Mutating a nanobody against an ABM domain-containing protein

Target, an ABM domain-containing protein: MYGTLARARVKPGKADELARVFEQNVELPEGSISVSVLRTDSDPDQVFITGVFASREAYQRNAASPEQDARFRRMRELLVADPEWHDGEVIFARHRAEAESRA

Starting nanobody, numbered sequentially like the target: EVQLVESGGGVVQPGGSLRLSCAASGSTVSGKIMAWYRQAPGKQRELVALIGFDGSTESADSVKGRFTISRVNAKDTVYLQMNSLRPEDTALYYCYMFEKYTTLRGRYWGQGTLVTVSS

In silico complex, binder last:
């Protein structure tokens, strides 16, 4: 698994609006495992964005995608500056198994 | 500043071959994501081939087995070898670089080179 952890600062009071931009993306990119946006308790205008892909190849395809660039530009309008990107290999992850058939 | 200059486009008969080149300046091609995209008239730009950070390669299903991306780091150049060309391969072909730094990302496009496949 390969992914990113990005630190960003939203324009004052825009964290919920940022989350809505992610909600409007009905389908995750091919090979995406998870996306989350964390707003810190210490600073409500600071967010951490995580994205995890099944493989380095899936990450690279999405990173090079003009469609992803366009989605980022929409998100960028809510930020005071470019995010700090920290890309890397996931060296450990554990998720609780989902209930079969239905929740 | 980072610049990508494509060359090698032209007119070729169906079944023919071309080799596109993309020369990078202002940055190196080693350790980057390098890709070729194409855009035919009235169509969206689509990925053709990609070479990743680790040198792994992949191609779109429509060109798999016919097109090969390669990278020569000493020349800061990326190539697209196009074999068994078909009329539907006619398009403007763009070189693309995704470059990342510790906290920033750069995305760079070449101006494109035209490939026309016609009988």

All structures and binding effects described here were computed, and none was measured.

Candidate 1. The starting nanobody served as the parent, the best design so far. Its Phe53, in CDR2, was changed to Leu. The ring had rested against the target's helical Tyr59 and Gln60, with the backbone hydrogen-bonded to Gln60. Predicted affinity was lower. No reliable complex was modelled, so the new contacts were unknown, but leucine probably could not replace the broad, flat face of an aromatic ring.

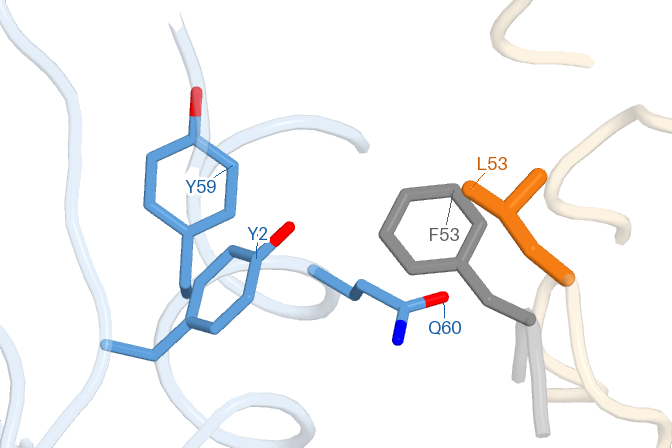
Phe53 to Leu near target Tyr2, Tyr59 and Gln60, with the old side chain gray, the new one orange and target residues blue. These views use one predicted model apiece and draw its polar contacts as dashes; the text goes by what most predictions agree on, which may be fewer bonds.

Candidate 2. Three mutations came together: Gly52 to Val and Phe53 to Tyr in CDR2, and Phe98 to Leu in CDR3. Gly52 had grazed the target's Gln60, Phe53 had covered Tyr59 and Gln60, and Phe98 had lain against Ala63. The combination lowered predicted affinity and left the binding position uncertain. Crowding at 52 or loss of the ring at 98 could have contributed, but the effects were inseparable.

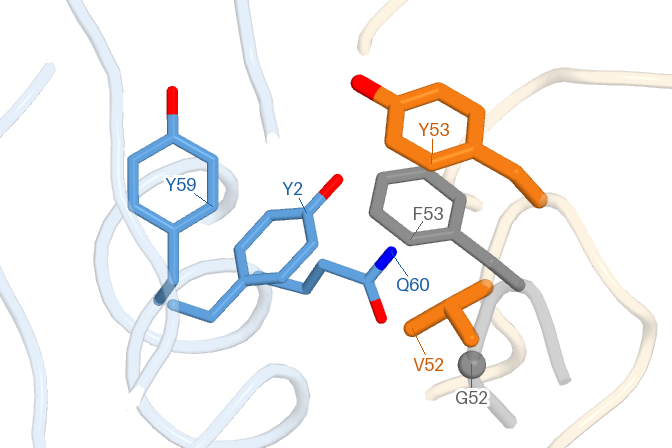
Phe53 to Tyr and Gly52 to Val, with target Tyr2, Tyr59 and Gln60.

Candidate 3. The binder's Leu50, a CDR2 residue in contact with the target's Gln60, became Ser. Predicted affinity fell below the parent's, and no dependable arrangement emerged. A polar residue such as glutamine still has methylene groups for leucine to lean on, and the small serine probably left that space unfilled.

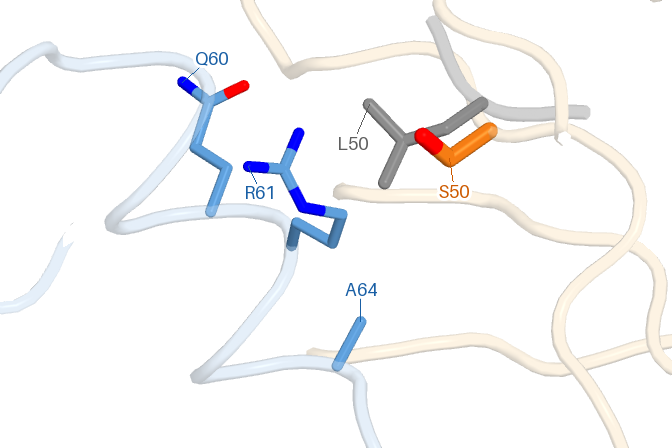
Leu50 to Ser, with target Gln60, Arg61 and Ala64.

Candidate 4. The binder's Gly52, in marginal contact with the target's Gln60, was mutated to Ser alone. This gave lower predicted affinity and no trustworthy placement. Since serine is small, the result suggested either very little room or a backbone shape that needed glycine.

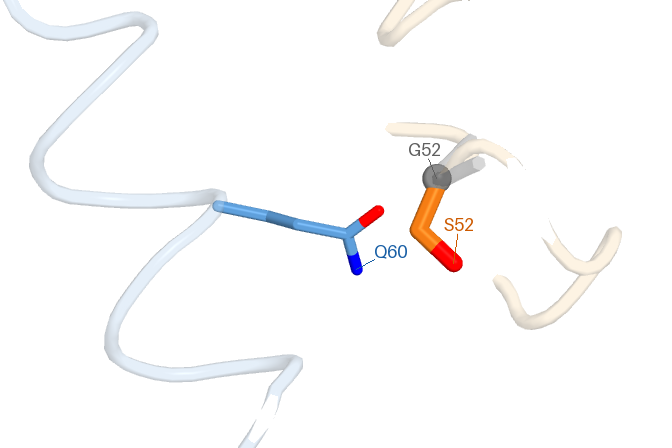
Gly52 to Ser, laid onto the parent's pose, with target Gln60.

Candidate 5. Tyr96 to Val was paired with Thr102 to Arg, both in CDR3. Tyr96 had sat against the target's Ala64, while Thr102 had only brushed Trp85. Predicted affinity was lower for the pair, and the complex could not be modelled with confidence. Valine may have been too short to reach the alanine, although the long, charged arginine could also have been responsible.

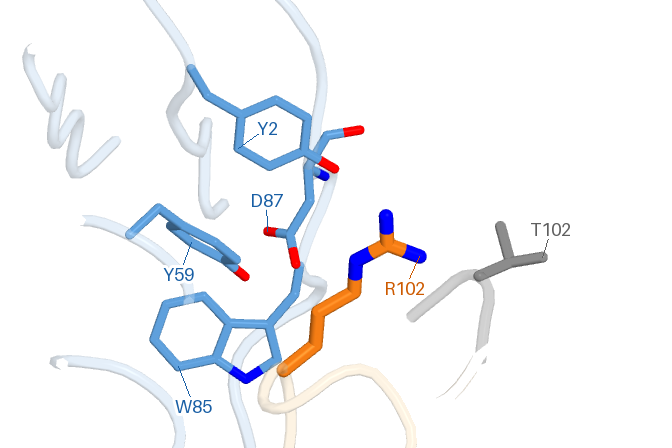
Thr102 to Arg, laid onto the parent's pose, with target Tyr2, Tyr59, Trp85 and Asp87.

Candidate 6. The binder's Phe98, whose ring met the target's Ala63, was changed to Tyr. Predicted affinity dropped, with no reliable binding position. Tyrosine adds only a hydroxyl, so that group may have lacked space or a hydrogen-bonding partner in a nonpolar spot.

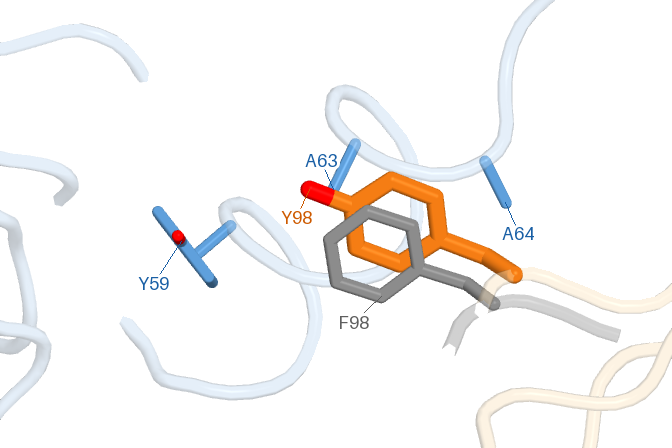
Phe98 to Tyr, with target Tyr59, Ala63 and Ala64.

Candidate 7. The mutation was Gly52 to Leu, where the binder skimmed the target's Gln60. The result was lower predicted affinity and an uncertain complex. A nonpolar side chain had now fared like the polar serine, pointing to space or backbone geometry as the likely constraint.

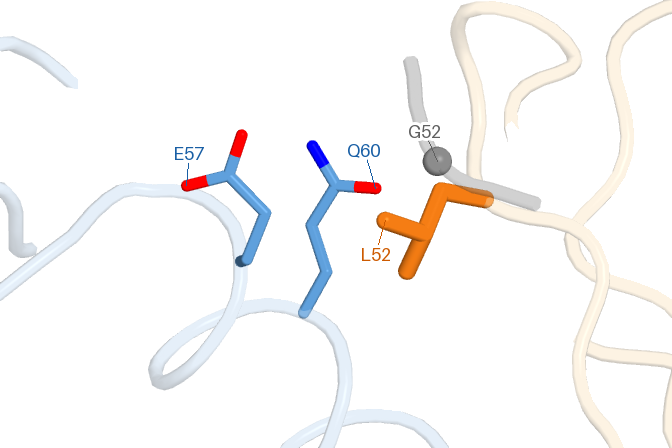
Gly52 to Leu, with target Glu57 and Gln60.

Candidate 8. Lys32 in CDR1, which had no persistent contact with the target, became Gln. Predicted affinity was higher, and this candidate became the parent. Gln32 made no lasting contact either. Elsewhere, the binder's Phe53 reached the target's Tyr2 and its Lys100 settled against Tyr59, while its Thr103 left Glu84. Removing the positive charge may have helped the loops settle, but any such effect was indirect.

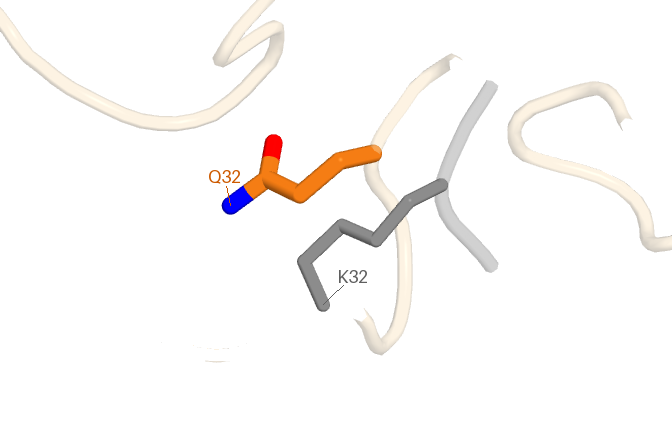
Lys32 to Gln, with no target residue close enough to draw.

Candidate 9. Asp54 in CDR2 was changed to Tyr. Its carboxylate had formed a salt bridge with the target's Arg56. Predicted affinity was much lower, and no credible complex was obtained. A bulky neutral ring cannot balance arginine's charge, so the lost pairing was a likely cause, perhaps compounded by crowding.

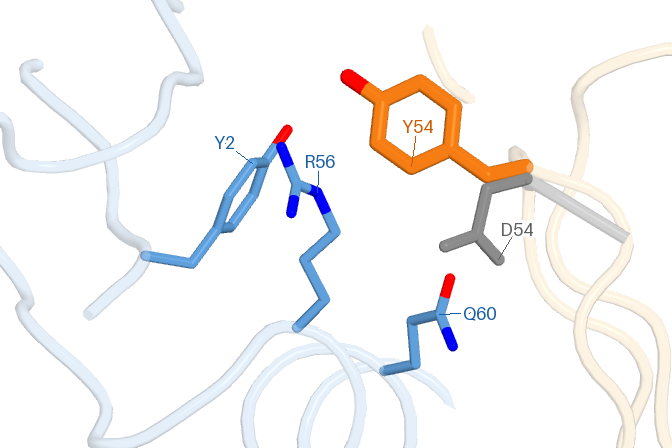
Asp54 to Tyr, with target Tyr2, Arg56 and Gln60.

Candidate 10. Tyr101 to Gly and Thr103 to Ser both shortened CDR3 side chains. Tyr101 had lacked a regular target partner, and Thr103 had just grazed the target's Asp82. Predicted affinity rose, and both mutations passed into the new parent. Neither new residue held a lasting contact, so the contacts did not explain the gain.

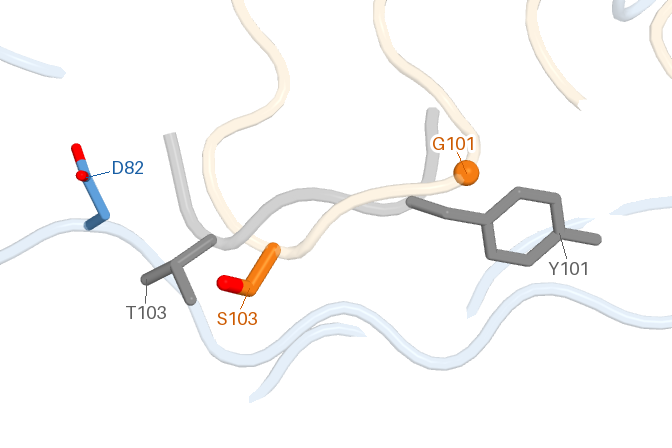
Thr103 to Ser and Tyr101 to Gly, with target Asp82.

Candidate 11. The binder's Gly52, still at the edge of the target's Gln60, was mutated to Ile. Predicted affinity was far lower than the parent's, with no dependable placement. Isoleucine branches right beside the backbone and would be especially awkward at a position apparently suited to glycine.

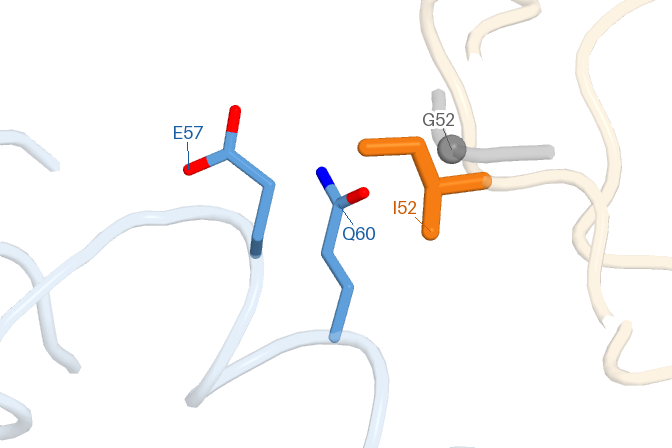
Gly52 to Ile, with target Glu57 and Gln60.

Candidate 12. CDR3 received Tyr96 to Phe, Ser103 to Thr and Arg107 to His. Tyr96 had rested on the target's Ala64, and Ser103 had been without a steady partner. Arg107 had hydrogen-bonded to the target's Ala63 backbone and lain against Asp69 in a salt bridge. Together the mutations gave higher predicted affinity and were carried forward. Phe96 kept the Ala64 contact, and Thr103 brushed the target's Asp82 and Pro83. His107 gave up the salt bridge but kept the hydrogen bond and nestled against Gln68, Asp69 and Phe72. The binder's Arg105 also reached Phe72, and its Trp109 hydrogen-bonded to Asp69. Broader coverage of this helix plausibly outweighed the lost charge pair, though no mutation could be credited alone.

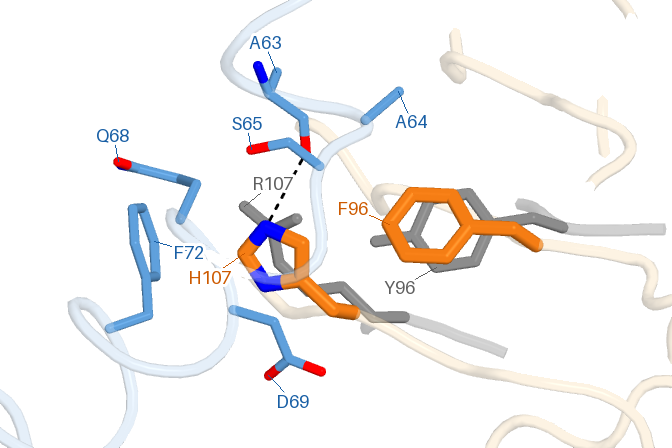
Arg107 to His and Tyr96 to Phe, with target Ala63, Ala64, Ser65, Gln68, Asp69 and Phe72.

Candidate 13. The binder's Gly101, by now lightly touching the target's Trp85, was returned to Tyr. Predicted affinity was essentially unchanged, and the parent was kept. Tyr101 found no lasting partner. The binder's Thr103 took over backbone bonding to Trp85 from Thr102 and gained contact and a hydrogen bond with the target's Asp82, while His107 lost its bond to Ala63. These exchanges may have roughly cancelled.

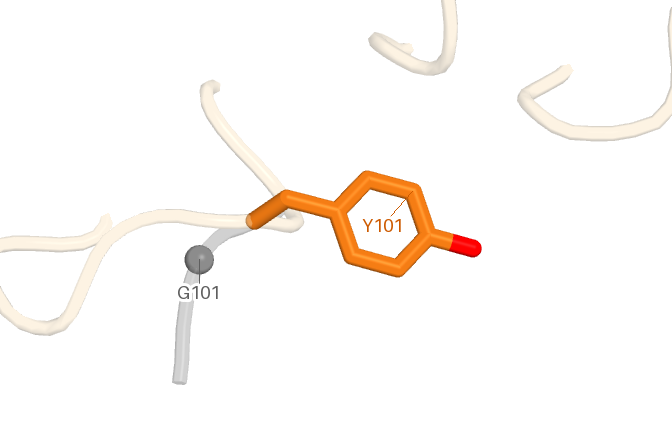
Gly101 to Tyr, with no target residue close enough to draw.

Candidate 14. Glu58 to Asp in CDR2 was combined with Thr102 to Tyr. Glu58 had lain along the target's Arg61 in a salt bridge, and Thr102 had bonded backbone to backbone with Trp85 in a target strand. Predicted affinity fell sharply. Asp58 kept the salt bridge but now pressed against the target's Glu57, a like charge. Tyr102 kept the backbone bond and touched the target's Glu84 and His86. Despite some gains in CDR3, the binder's Phe53 and Asp54 both lost Arg56, and its Ser56 lost a hydrogen bond to Gln60. Repulsion and a loosened CDR2 were plausible causes, though neither mutation was isolated.

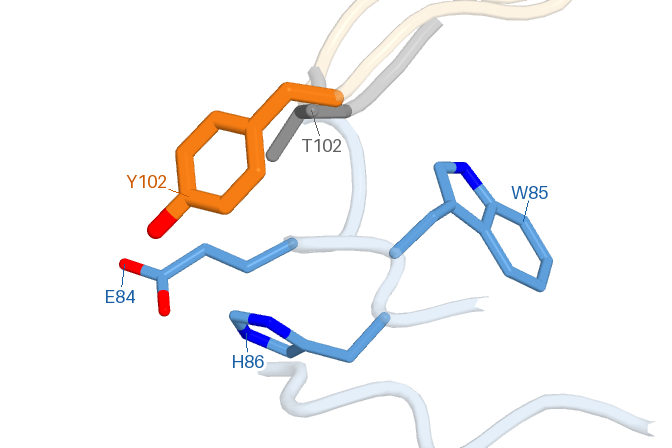
Thr102 to Tyr, with target Glu84, Trp85 and His86.

Candidate 15. Leu104 in CDR3, in faint contact with the target's Asp82, became Lys. With higher predicted affinity, this candidate replaced the parent. Lys104 formed no persistent contact, so no salt bridge accounted for the gain. Lysine may simply have suited an exposed position near an acidic stretch of the target better than leucine did.

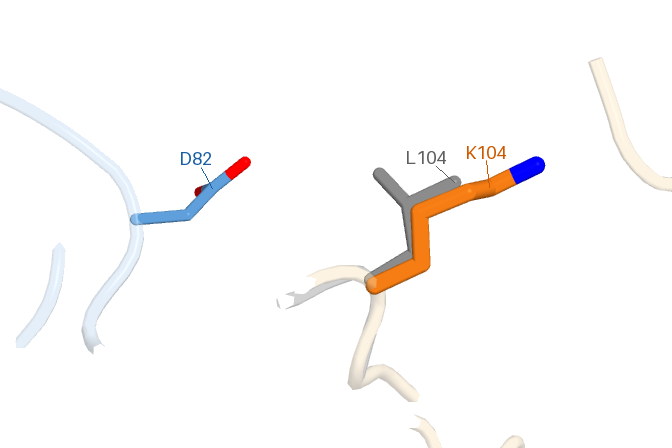
Leu104 to Lys, with target Asp82.

Candidate 16. The mutations were Phe53 to Tyr, Glu58 to Trp and Thr102 to His. Phe53 had spanned the target's Tyr2, Arg56, Tyr59 and Gln60, Glu58 had paired with Arg61, and Thr102 had bonded to the Trp85 backbone. Predicted affinity was much lower. Tyr53 hydrogen-bonded to Tyr2 but lost Arg56 and Tyr59. Trp58 touched Arg61 and hydrogen-bonded to Glu57 but could form no salt bridge, while His102 added a bond to the Trp85 backbone. Among other shifts, the binder's Lys100 lost its hydrogen bond to Tyr2 and its Phe98 left Phe72. The new bonds apparently did not repay the lost charge pair and packing, though the blame could not be divided.

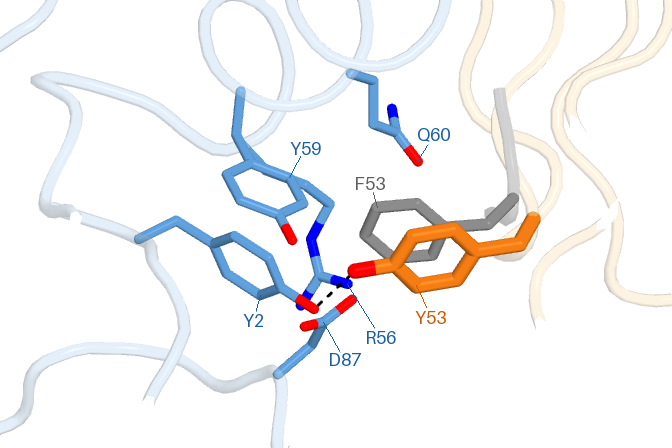
Phe53 to Tyr, with target Tyr2, Arg56, Tyr59, Gln60 and Asp87.

Candidate 17. The binder's Phe96, resting on the target's Ala64, was changed to Arg. A large drop in predicted affinity followed. Arg96 left Ala64 and formed a salt bridge with the target's Asp69. The binder's Tyr37, Leu47 and Phe98 closed on Ala64, while its Tyr37 lost Pro66, Phe53 lost Tyr59 and Ser56 lost Gln60. The new charge pair seemed to come at the cost of shifting the wider interface.

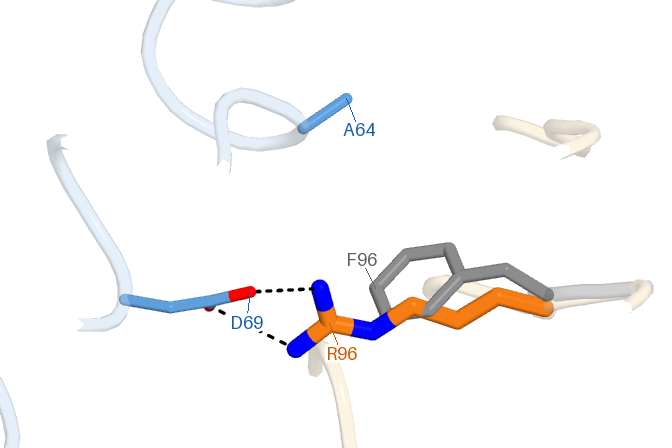
Phe96 to Arg, with the parent laid onto the new pose and target Ala64 and Asp69.

Candidate 18. This candidate carried Glu58 to Asp, Phe96 to Tyr and His107 to Tyr. Glu58 had paired with the target's Arg61, Phe96 had covered Ala64, and His107 had bonded to the Ala63 backbone while touching Gln68, Asp69 and Phe72. Predicted affinity was lower. Asp58 kept the salt bridge but no longer lay along Arg61. Tyr107 kept the packing but lost the bond to Ala63, which Tyr96 now supplied. The binder's Arg105 gained a hydrogen bond to Tyr59, but its Phe98 lost Phe72 and its Trp109 lost the bond to Asp69. A poorer fit at either site could have explained the result.

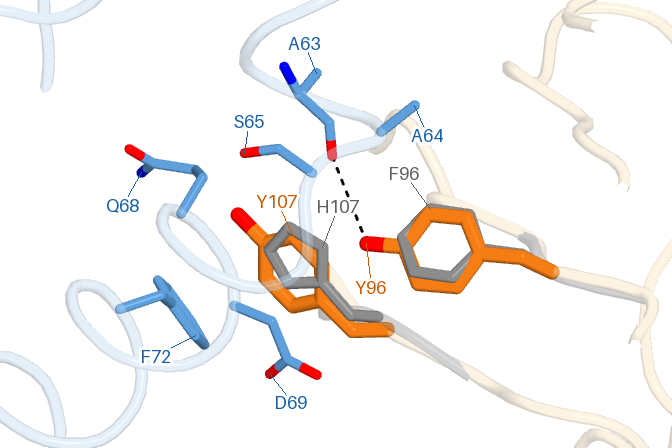
His107 to Tyr and Phe96 to Tyr, with target Ala63, Ala64, Ser65, Gln68, Asp69 and Phe72.

Candidate 19. CDR2 received Leu50 to Phe, Gly52 to Ser and Phe53 to Ala. All three original residues had met the target's Gln60, Gly52 only lightly, and Phe53 had also covered Tyr2, Arg56 and Tyr59. Predicted affinity was far lower, and no reliable complex was modelled. Removing the ring at 53 and adding a side chain at 52 both echoed earlier losses, while the effect of Phe50 remained unknown.

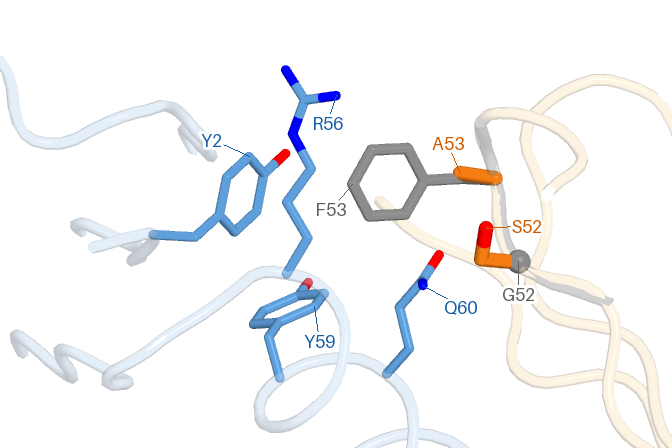
Phe53 to Ala and Gly52 to Ser, laid onto the parent's pose, with target Tyr2, Arg56, Tyr59 and Gln60.

The best design was candidate 15, with a confidently modelled interface and much higher predicted affinity than the start. It carried Lys32 to Gln, Tyr96 to Phe, Tyr101 to Gly, Leu104 to Lys and Arg107 to His.

Its sequence: EVQLVESGGGVVQPGGSLRLSCAASGSTVSGQIMAWYRQAPGKQRELVALIGFDGSTESADSVKGRFTISRVNAKDTVYLQMNSLRPEDTALYYCFMFEKGTTKRGHYWGQGTLVTVSS

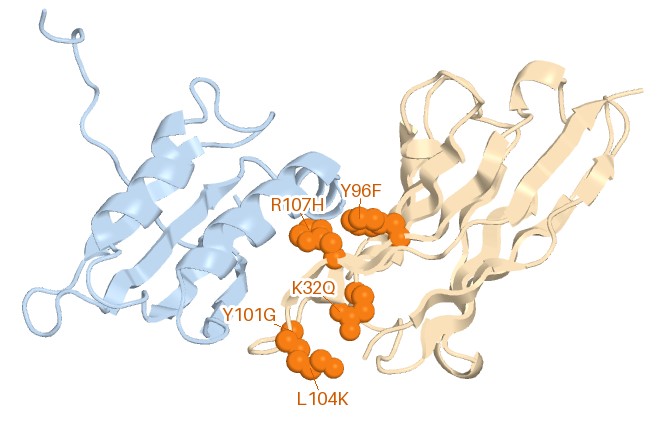
The whole final complex, with the target pale blue, the binder pale orange and side chains differing from the start as orange spheres.

Against the target's helix from Arg56 to Ala64, the predictions favored Leu50 and Phe53 for packing, glycine at 52, and the acidic Asp54 and Glu58 opposite Arg56 and Arg61. The binder's Ile33 and Ser56 also engaged Gln60. Over the target's Ala63, Ala64 and Phe72, they favored nonpolar rings at binder positions 96 and 98, with a compact hydrogen-bonding ring, histidine, at 107.

Other contacts were kept without being tested individually. The framework's Tyr37 and Trp109 flanked the target's Pro66, the positive Lys100 and Arg105 paired with its Asp87, and the backbone of Thr102 bonded to its Trp85. At the binder's periphery, the predictions preferred glutamine at 32 and lysine at 104, although neither held a steady contact.

The predictions argued against any tested side chain at binder position 52, shrinking 50 or 53, removing the acid at 54, adding a hydroxyl at 98 or placing arginine at 96. Replacements for Glu58 were also disfavored, though only tested in combination. Overall, they favored preserving the close fit along the target's helices over adding a salt bridge or hydrogen bond that disturbed it.